A glutamate on one of the target's helices stands out at this site, a negative charge on a surface rich in arginine. The target is a nucleoside deaminase from Bradyrhizobium, possibly a single domain of it, and the binder is a nanobody. All structures and binding effects here are computed, not measured.

Target sequence: MSRSEADVQDLRMMERCLELARQGVKQGELPFGVVIASRGQVIAEATNRVSSECDVTRHAELAALSEAQKILRRKRLPHCTLYSIVEPCPMCSFPAREARIGRVVFAISSPVMGGFSKWDESWSQLFGQRPRKLSGFLPGYAEGGATWFAIWVLIDR

Starting nanobody: QVQLQESGGGLVQAGGSLRLSCAASGIIIRLNTMAWYRQTPGKQRERIAIIYTYGGTNYVDSVKGRFTISRDDAKNTMYLQMNSLIPEDTAVYYCNLIKIEDEERTDFWGRGTQVTVSS

Backbone model:
């Protein structure tokens, strides 16, 4: 697969994450959507359920990860890529490590609360690849701005 | 080869019940995740219930408490019990089977069965 084909696949999956974020907002959730894919196919996807379930642990990443394991019938997912608009927090990045997710892709860094920004040294040694930040996916977004506001702008596009 | 055939759809009054069946051939349902989807004209197909190989289930909020997914491994058949039906449940209902082979997902679909709920 050429680099351009890999870039097209990552962009397509990130567009799906945006669609999920829009759905979550319509249901009263923060605008987070996550896709877990393998071999160019979506295995599982989820939105935040924090508000609807009154449970701070119901992040989209955890829900998608749990479903992917059940669908694939494996605890370890070395051929899966986790896609998220915003860098997963430590609560979500740790189970992704436990499940041996082979690749993580996000568009917006979370330098204060990011699970890869704060815990970077163990991921590349354990999984063989560093997370990919998909630069340029969000034209007009300035790094370091309020992440919440930036996500609301994405939903309106 | 792999075939999924839905049955049990039809016309029912609001408040009524229906039981949908999905008979599978060419594949063993016990070894595969299965789901029910529904679709109304002009909208995307929506997954409403799923049953995993270990027996766990999950539902969308709009059907929780009213619909129950189950399977009979001996008959190689999955079911959807639909109670307290409302007109918004009117849709074509599709059986889905998810086959995993070398971590590659293949989906199989039935042809669908119409459920119509009259007020």
């Amino acid at each position: 697969m050429s680099r351009s084909e890999a870039d097209v696949q990552d962009l397509r999956m990130m567009e799906r994450c945006l669609e999920l974020a829009r759905q979550g907002v319509k249901q009263g959730e923060l605008p987070f959507g996550v896709v877990i894919a393998s071999r160019g196919q979506v295995i599982a996807e989820a939105t935040n359920r924090v508000s609807s379930e009154c449970d701070v642990t119901r992040h989209a990443e955890l829900a998608a990860l749990s479903e992917a394991q059940k669908i694939l019938r494996r605890k370890r997912l070395p051929h899966c890529t986790l896609y998220s608009i915003v860098e997963p927090c430590p609560m979500c990045s740790f189970p992704a490590r436990e499940a041996r997710i082979g690749r993580v892709v996000f568009a917006i860094s979370s330098p204060v609360m990011g699970g890869f920004s704060k815990w970077d040294e163990s991921w590349s040694q354990l999984f063989g690849q560093r997370p990919r930040k998909l630069s340029g996916f969000l034209p007009g977004y300035a790094e370091g701005g309020a992440t919440w506001f930036a996500i609301w702008v994405l939903i309106d596009r | 080869q792999v075939q999924l055939q839905e049955s049990g759809g039809g016309l029912v009054q609001a408040g009524g019940s229906l039981r949908l069946s999905c008979a599978a051939s060419g594949i063993i349902i016990r070894l595969n995740t299965m789901a029910w989807y529904r679709q109304t004209p002009g909208k995307q197909r929506e997954r409403i219930a799923i049953i995993y190989t270990y027996g766990g289930t999950n539902y969308v909020d709009s059907v929780k408490g009213r619909f129950t997914i189950s399977r009979d491994d001996a008959k190689n058949t999955m079911y959807l019990q639909m109670n307290s039906l409302i007109p918004e449940d009117t849709a074509v209902y599709y059986c889905n089977l998810i086959k995993i082979e070398d971590e590659e997902r293949t989906d199989f679909w039935g042809r669908g069965t119409q459920v119509t709920v009259s007020s």

Numbering runs sequentially along each chain, with no antibody scheme. That glutamate, target E67, forms a salt bridge with the binder's framework R47, while binder D61 pairs with target R49. CDR2 and CDR3 meet the target helix at K70, I71 and L72, and CDR3 also reaches neighboring strands and loops. Each variant is built on the current lead and compared with it, beginning with the starting nanobody.

The first variant makes L31->Q and T33->W in CDR1. The backbone of L31 hydrogen-bonds to target R73, and T33 has no steady contact. If these changes are introduced, predicted binding weakens sharply, and no reliable placement is found. The bulky tryptophan may crowd the interface, but its effect cannot be separated from the glutamine's.

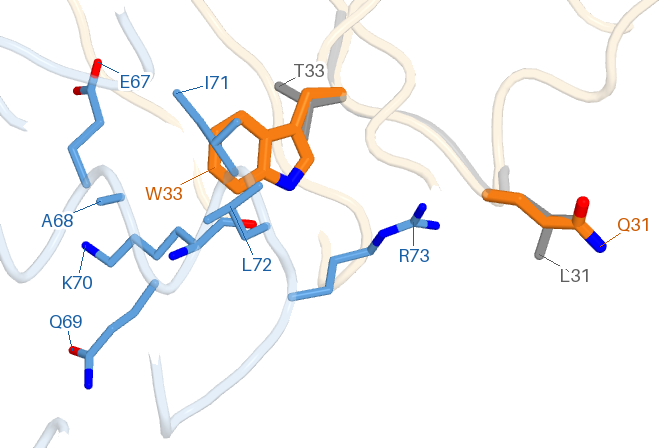
L31->Q and T33->W beside target E67 through R73, with old side chains gray, new ones orange and target residues blue. Each close-up shows one of several predicted models, with close polar atoms joined by dashes; the text follows the consensus of the predictions, so the two can differ.

Next, L31->M is paired with Y52->H in CDR2, where the tyrosine hydrogen-bonds to target E67 and lies against K70. Under this pair, predicted binding is much worse, and the docking becomes uncertain. Histidine's smaller, more polar ring may cover the helix poorly, though the methionine could also contribute.

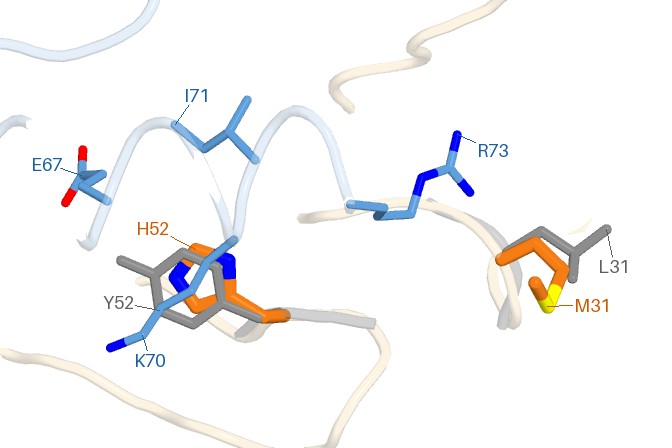
L31->M and Y52->H near target E67, K70, I71 and R73.

In CDR3, I100->V trims a side chain resting on target I71 and L72, and E104->K reverses a charge beside target R39. Provided both are present, the binder's modelled hold tightens. V100 keeps L72, and K104 lies against target Q41. Hydrogen bonds shift too: binder T53 gains one to target R73, the E103 backbone gains one to S38, and those to H79 and Q41 disappear. The loop seems to resettle, though neither change can be credited alone. This variant becomes the current lead.

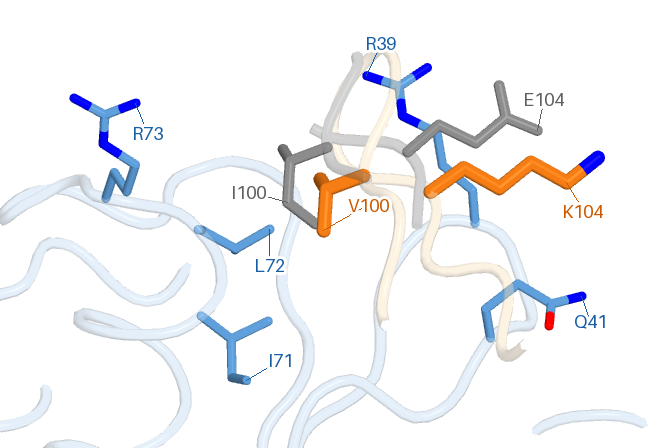
I100->V and E104->K with target R39, Q41, I71 and L72.

L31->Y and E103->W follow. L31 now has no steady partner, while E103 makes a salt bridge with target R74, touches H79 and bonds to S38 through its backbone. If the pair is introduced, binding is expected to improve. Y31 only grazes target R73, but W103 keeps the S38 bond and spreads across L72, R74, L77, P78 and H79. That broad packing plausibly outweighs losing the salt bridge and the hydrogen bonds to target R73 and R39. Both changes carry forward.

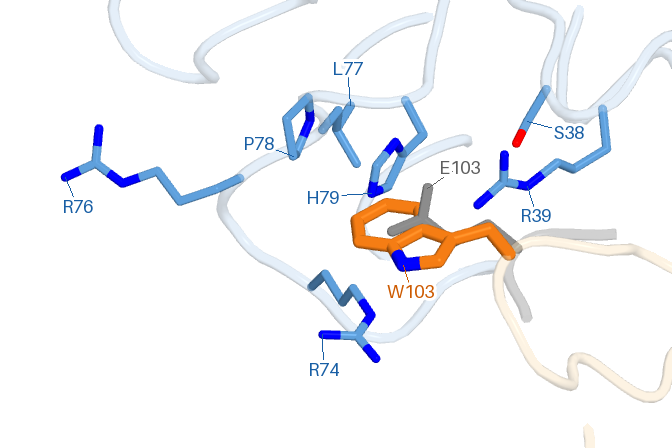
E103->W among target S38, R74, L77, P78 and H79.

N32->L alters a CDR1 residue with no steady contact, and W103->D replaces the ring covering target L72 and the R74 to H79 loop. Under these changes, computed binding is far worse, with no dependable model of the complex. Aspartate is probably too short and polar for that patch.

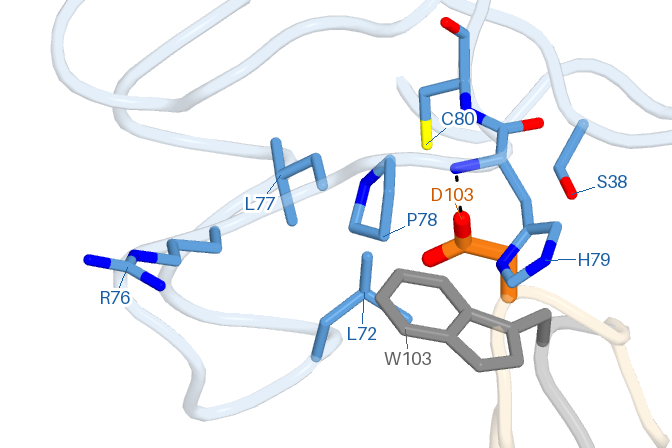
W103->D near target L72, L77, P78 and H79.

Another variant combines W103->D with Y31->D, at a position just brushing target R73. Provided both are present, the predicted hold loosens greatly, and the binder finds no settled position. The shared change points to the loss of W103, although neither variant isolates it. Nearby arginines apparently do not make acidic side chains a safe choice.

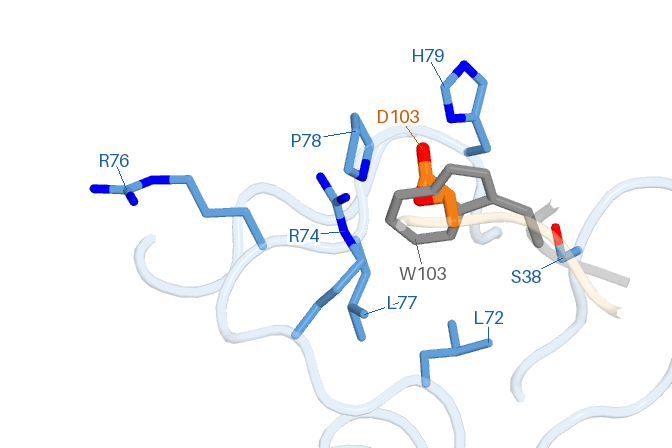
W103->D with target S38, R74, L77 and H79.

Y52->G and Y54->R remove the CDR2 rings lying against target K70, along with the Y52 hydrogen bond to E67. If they are introduced, modelled binding falls steeply, and no trustworthy arrangement emerges. Glycine leaves no side chain to pack, and arginine may be repelled by K70.

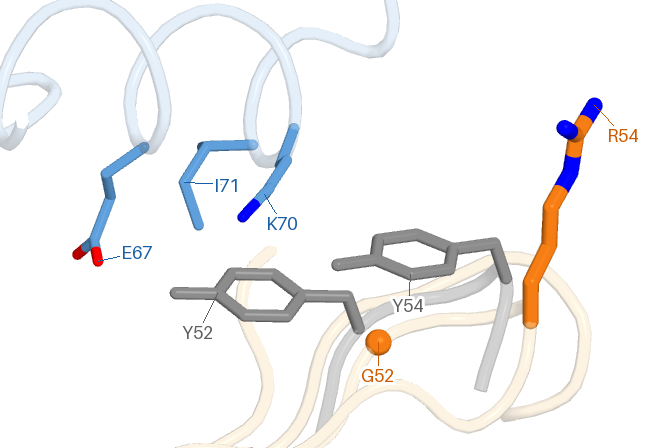
Y52->G and Y54->R beside target E67, K70 and I71.

Y52->F removes only the hydroxyl from the residue bonding to target E67, while T53->H enlarges a residue resting on target R73. Under this combination, predicted binding is essentially unaffected. F52 sits against target E67, K70 and I71, and H53 keeps R73 while bonding to the K70 backbone. The tyrosine's hydrogen bond looks dispensable, unless the new one compensates. The current lead stays.

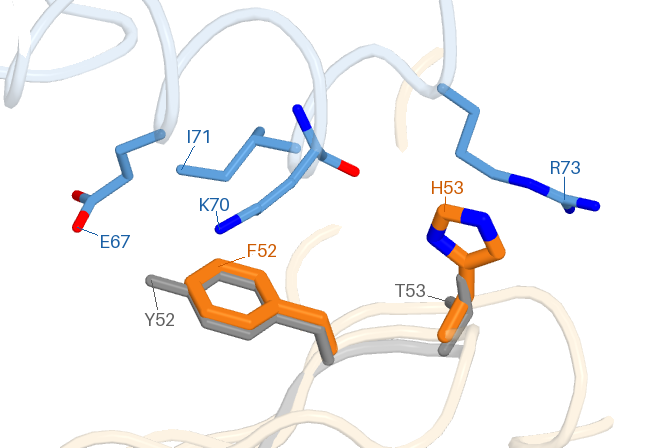
Y52->F and T53->H against target E67, K70, I71 and R73.

Y52->F is then paired with Y54->E, so both tyrosines contacting target K70 change. Provided the two are present, the hold is predicted to tighten. F52 again covers target E67, K70 and I71, whereas E54 makes only glancing contact with K70. A negative charge may suit this basic neighborhood, but no salt bridge appears, so the contacts explain the gain only partly. This is the new current lead.

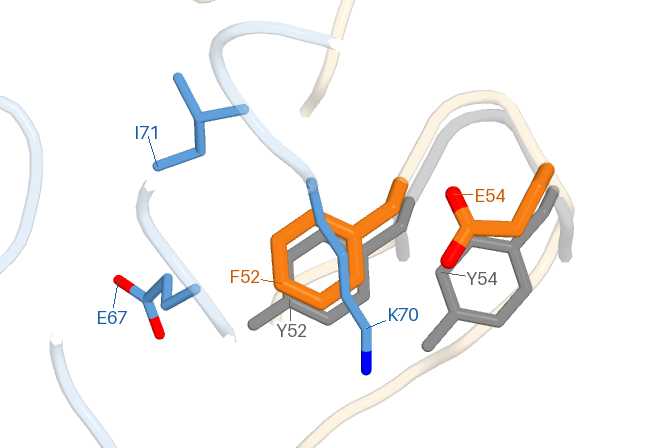
Y52->F and Y54->E at target E67, K70 and I71.

Back in CDR3 come K104->R and R105->W. K104 now rests on target R39. R105 bonds through its backbone to target Q41, hydrogen-bonds to the I43 backbone and lies along I43. If these changes are made, predicted binding weakens severely, leaving no credible docking. A rigid ring probably cannot reproduce arginine's reach and bonding along the strand, though R104 may share the blame.

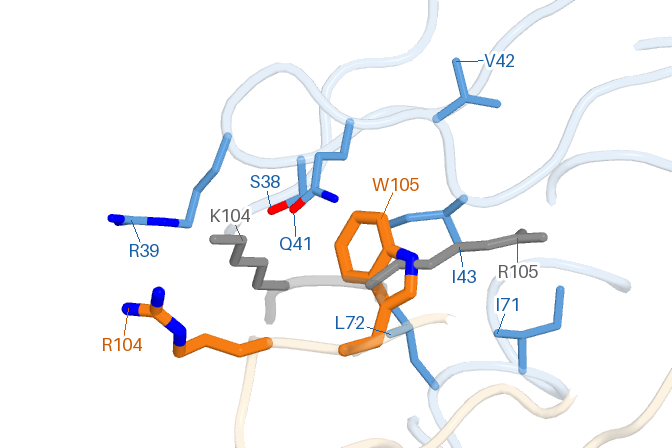
K104->R and R105->W near target R39, Q41, V42 and I43.

V100->I restores the original residue over target I71 and L72, and R105->Y replaces the arginine running along Q41 and I43. Under this pair, computed binding is far worse, and the placement is unreliable. Isoleucine was compatible with the starting complex, which makes the tyrosine the likelier cause.

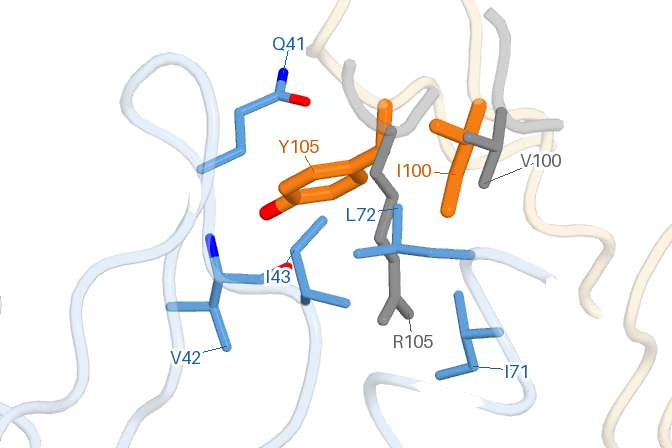
V100->I and R105->Y with target Q41, I43, I71 and L72.

I50->P changes a CDR2 residue with no steady contact, and W103->L shrinks the side chain spanning target R39, L72, R74, L77, P78 and H79. Provided both are present, the modelled hold loosens. L103 retains the S38 backbone bond but covers only R74 and H79, and P50 makes no steady contact. Binder Y31 and T33 pick up target R73 and I71 respectively, while F52 loses I71. Leucine seems too small for the patch, and proline may also distort CDR2.

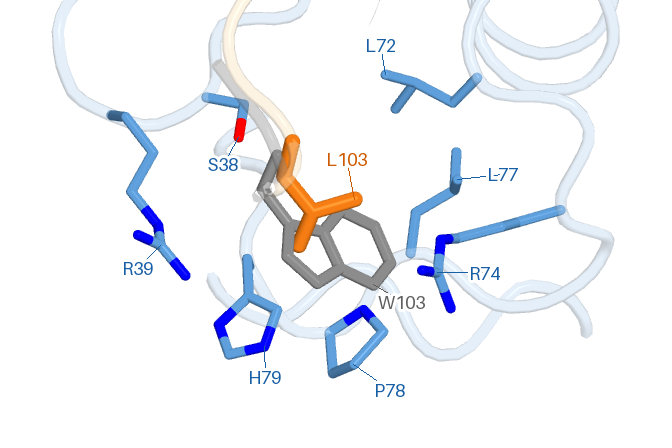
W103->L among target R39, L72, R74, L77, P78 and H79.

I50->N makes that noncontacting position polar, and T53->E adds a charge where threonine leans on target R73. If both are introduced, binding is expected to weaken greatly, and the complex cannot be modelled with confidence. The contacts offer no explanation, though I50 may help support the nanobody's own fold.

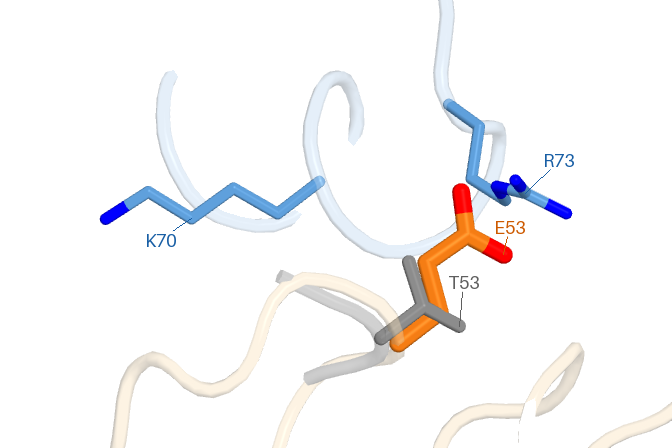
T53->E beside target K70 and R73.

Y31->R, at the fringe of target R73, is combined with R105->Y, which removes the arginine bonded to the Q41 to I43 strand. Under these changes, predicted binding is much worse, with no convincing fit. R31 could repel R73, but the recurrence of R105->Y suggests that the strand contact matters.

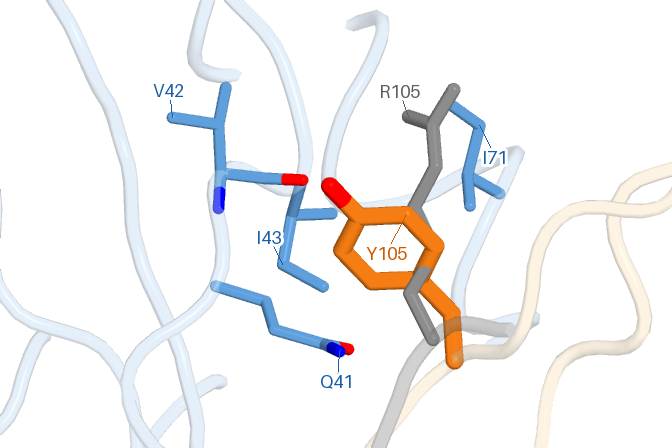
R105->Y along target Q41, V42 and I43.

D102->L replaces a residue skimming target R39, and W103->Y puts a smaller ring over L72 and the R74 to H79 loop. Provided both are present, the computed hold loosens drastically, and the binder's position is unresolved. Tyrosine may not fill the tryptophan's space, or D102 may help shape CDR3.

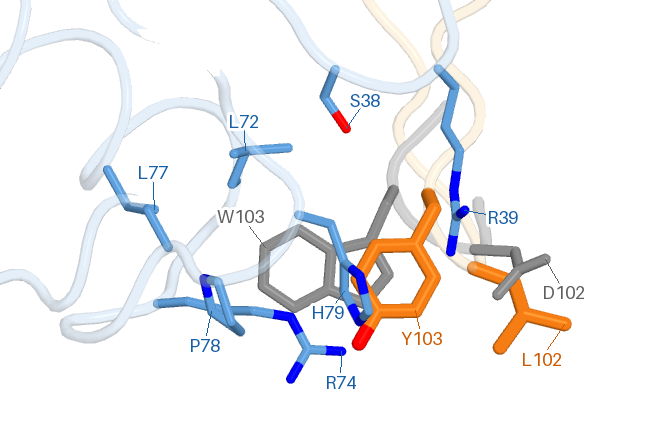
D102->L and W103->Y near target R39, L72, R74 and H79.

The best design overall carries L31->Y, Y52->F, Y54->E, I100->V, E103->W and E104->K. It is predicted to bind far better than the starting nanobody, although confidence in its interface is only moderate.

Final nanobody: QVQLQESGGGLVQAGGSLRLSCAASGIIIRYNTMAWYRQTPGKQRERIAIIFTEGGTNYVDSVKGRFTISRDDAKNTMYLQMNSLIPEDTAVYYCNLIKVEDWKRTDFWGRGTQVTVSS

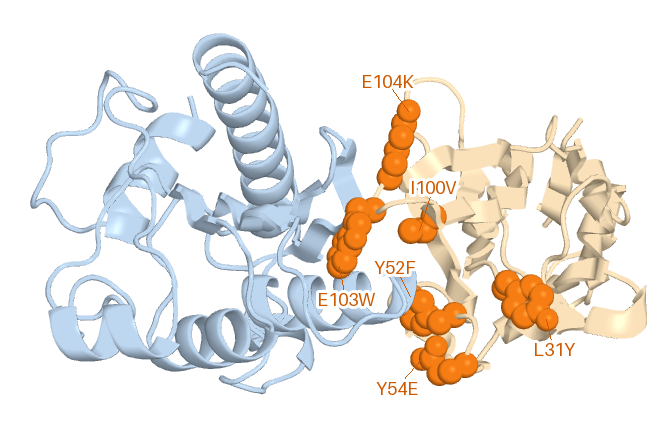
The whole final complex, with the target pale blue, the binder pale orange and changed side chains as orange spheres.

For this target, the predictions favor tryptophan at binder position 103, covering target L72 and the R74 to H79 loop, and arginine at 105, bonded along the Q41 to I43 strand. They favor phenylalanine at 52 against the helix, with aliphatic I98 and V100 over target I71 and L72. The framework salt bridges, R47 to target E67 and D61 to target R49, persist but are never varied, and binder K64 remains a possible source of repulsion near R49. Y31, E54 and K104 accompany predicted gains without individual proof.

The predictions argue against smaller residues at 103, aromatics at 105, histidine or glycine at 52, and proline or asparagine at 50, with the caveat that every change is tested in a pair. Despite the site's many arginines, broad packing appears more dependable than simply adding negative charge.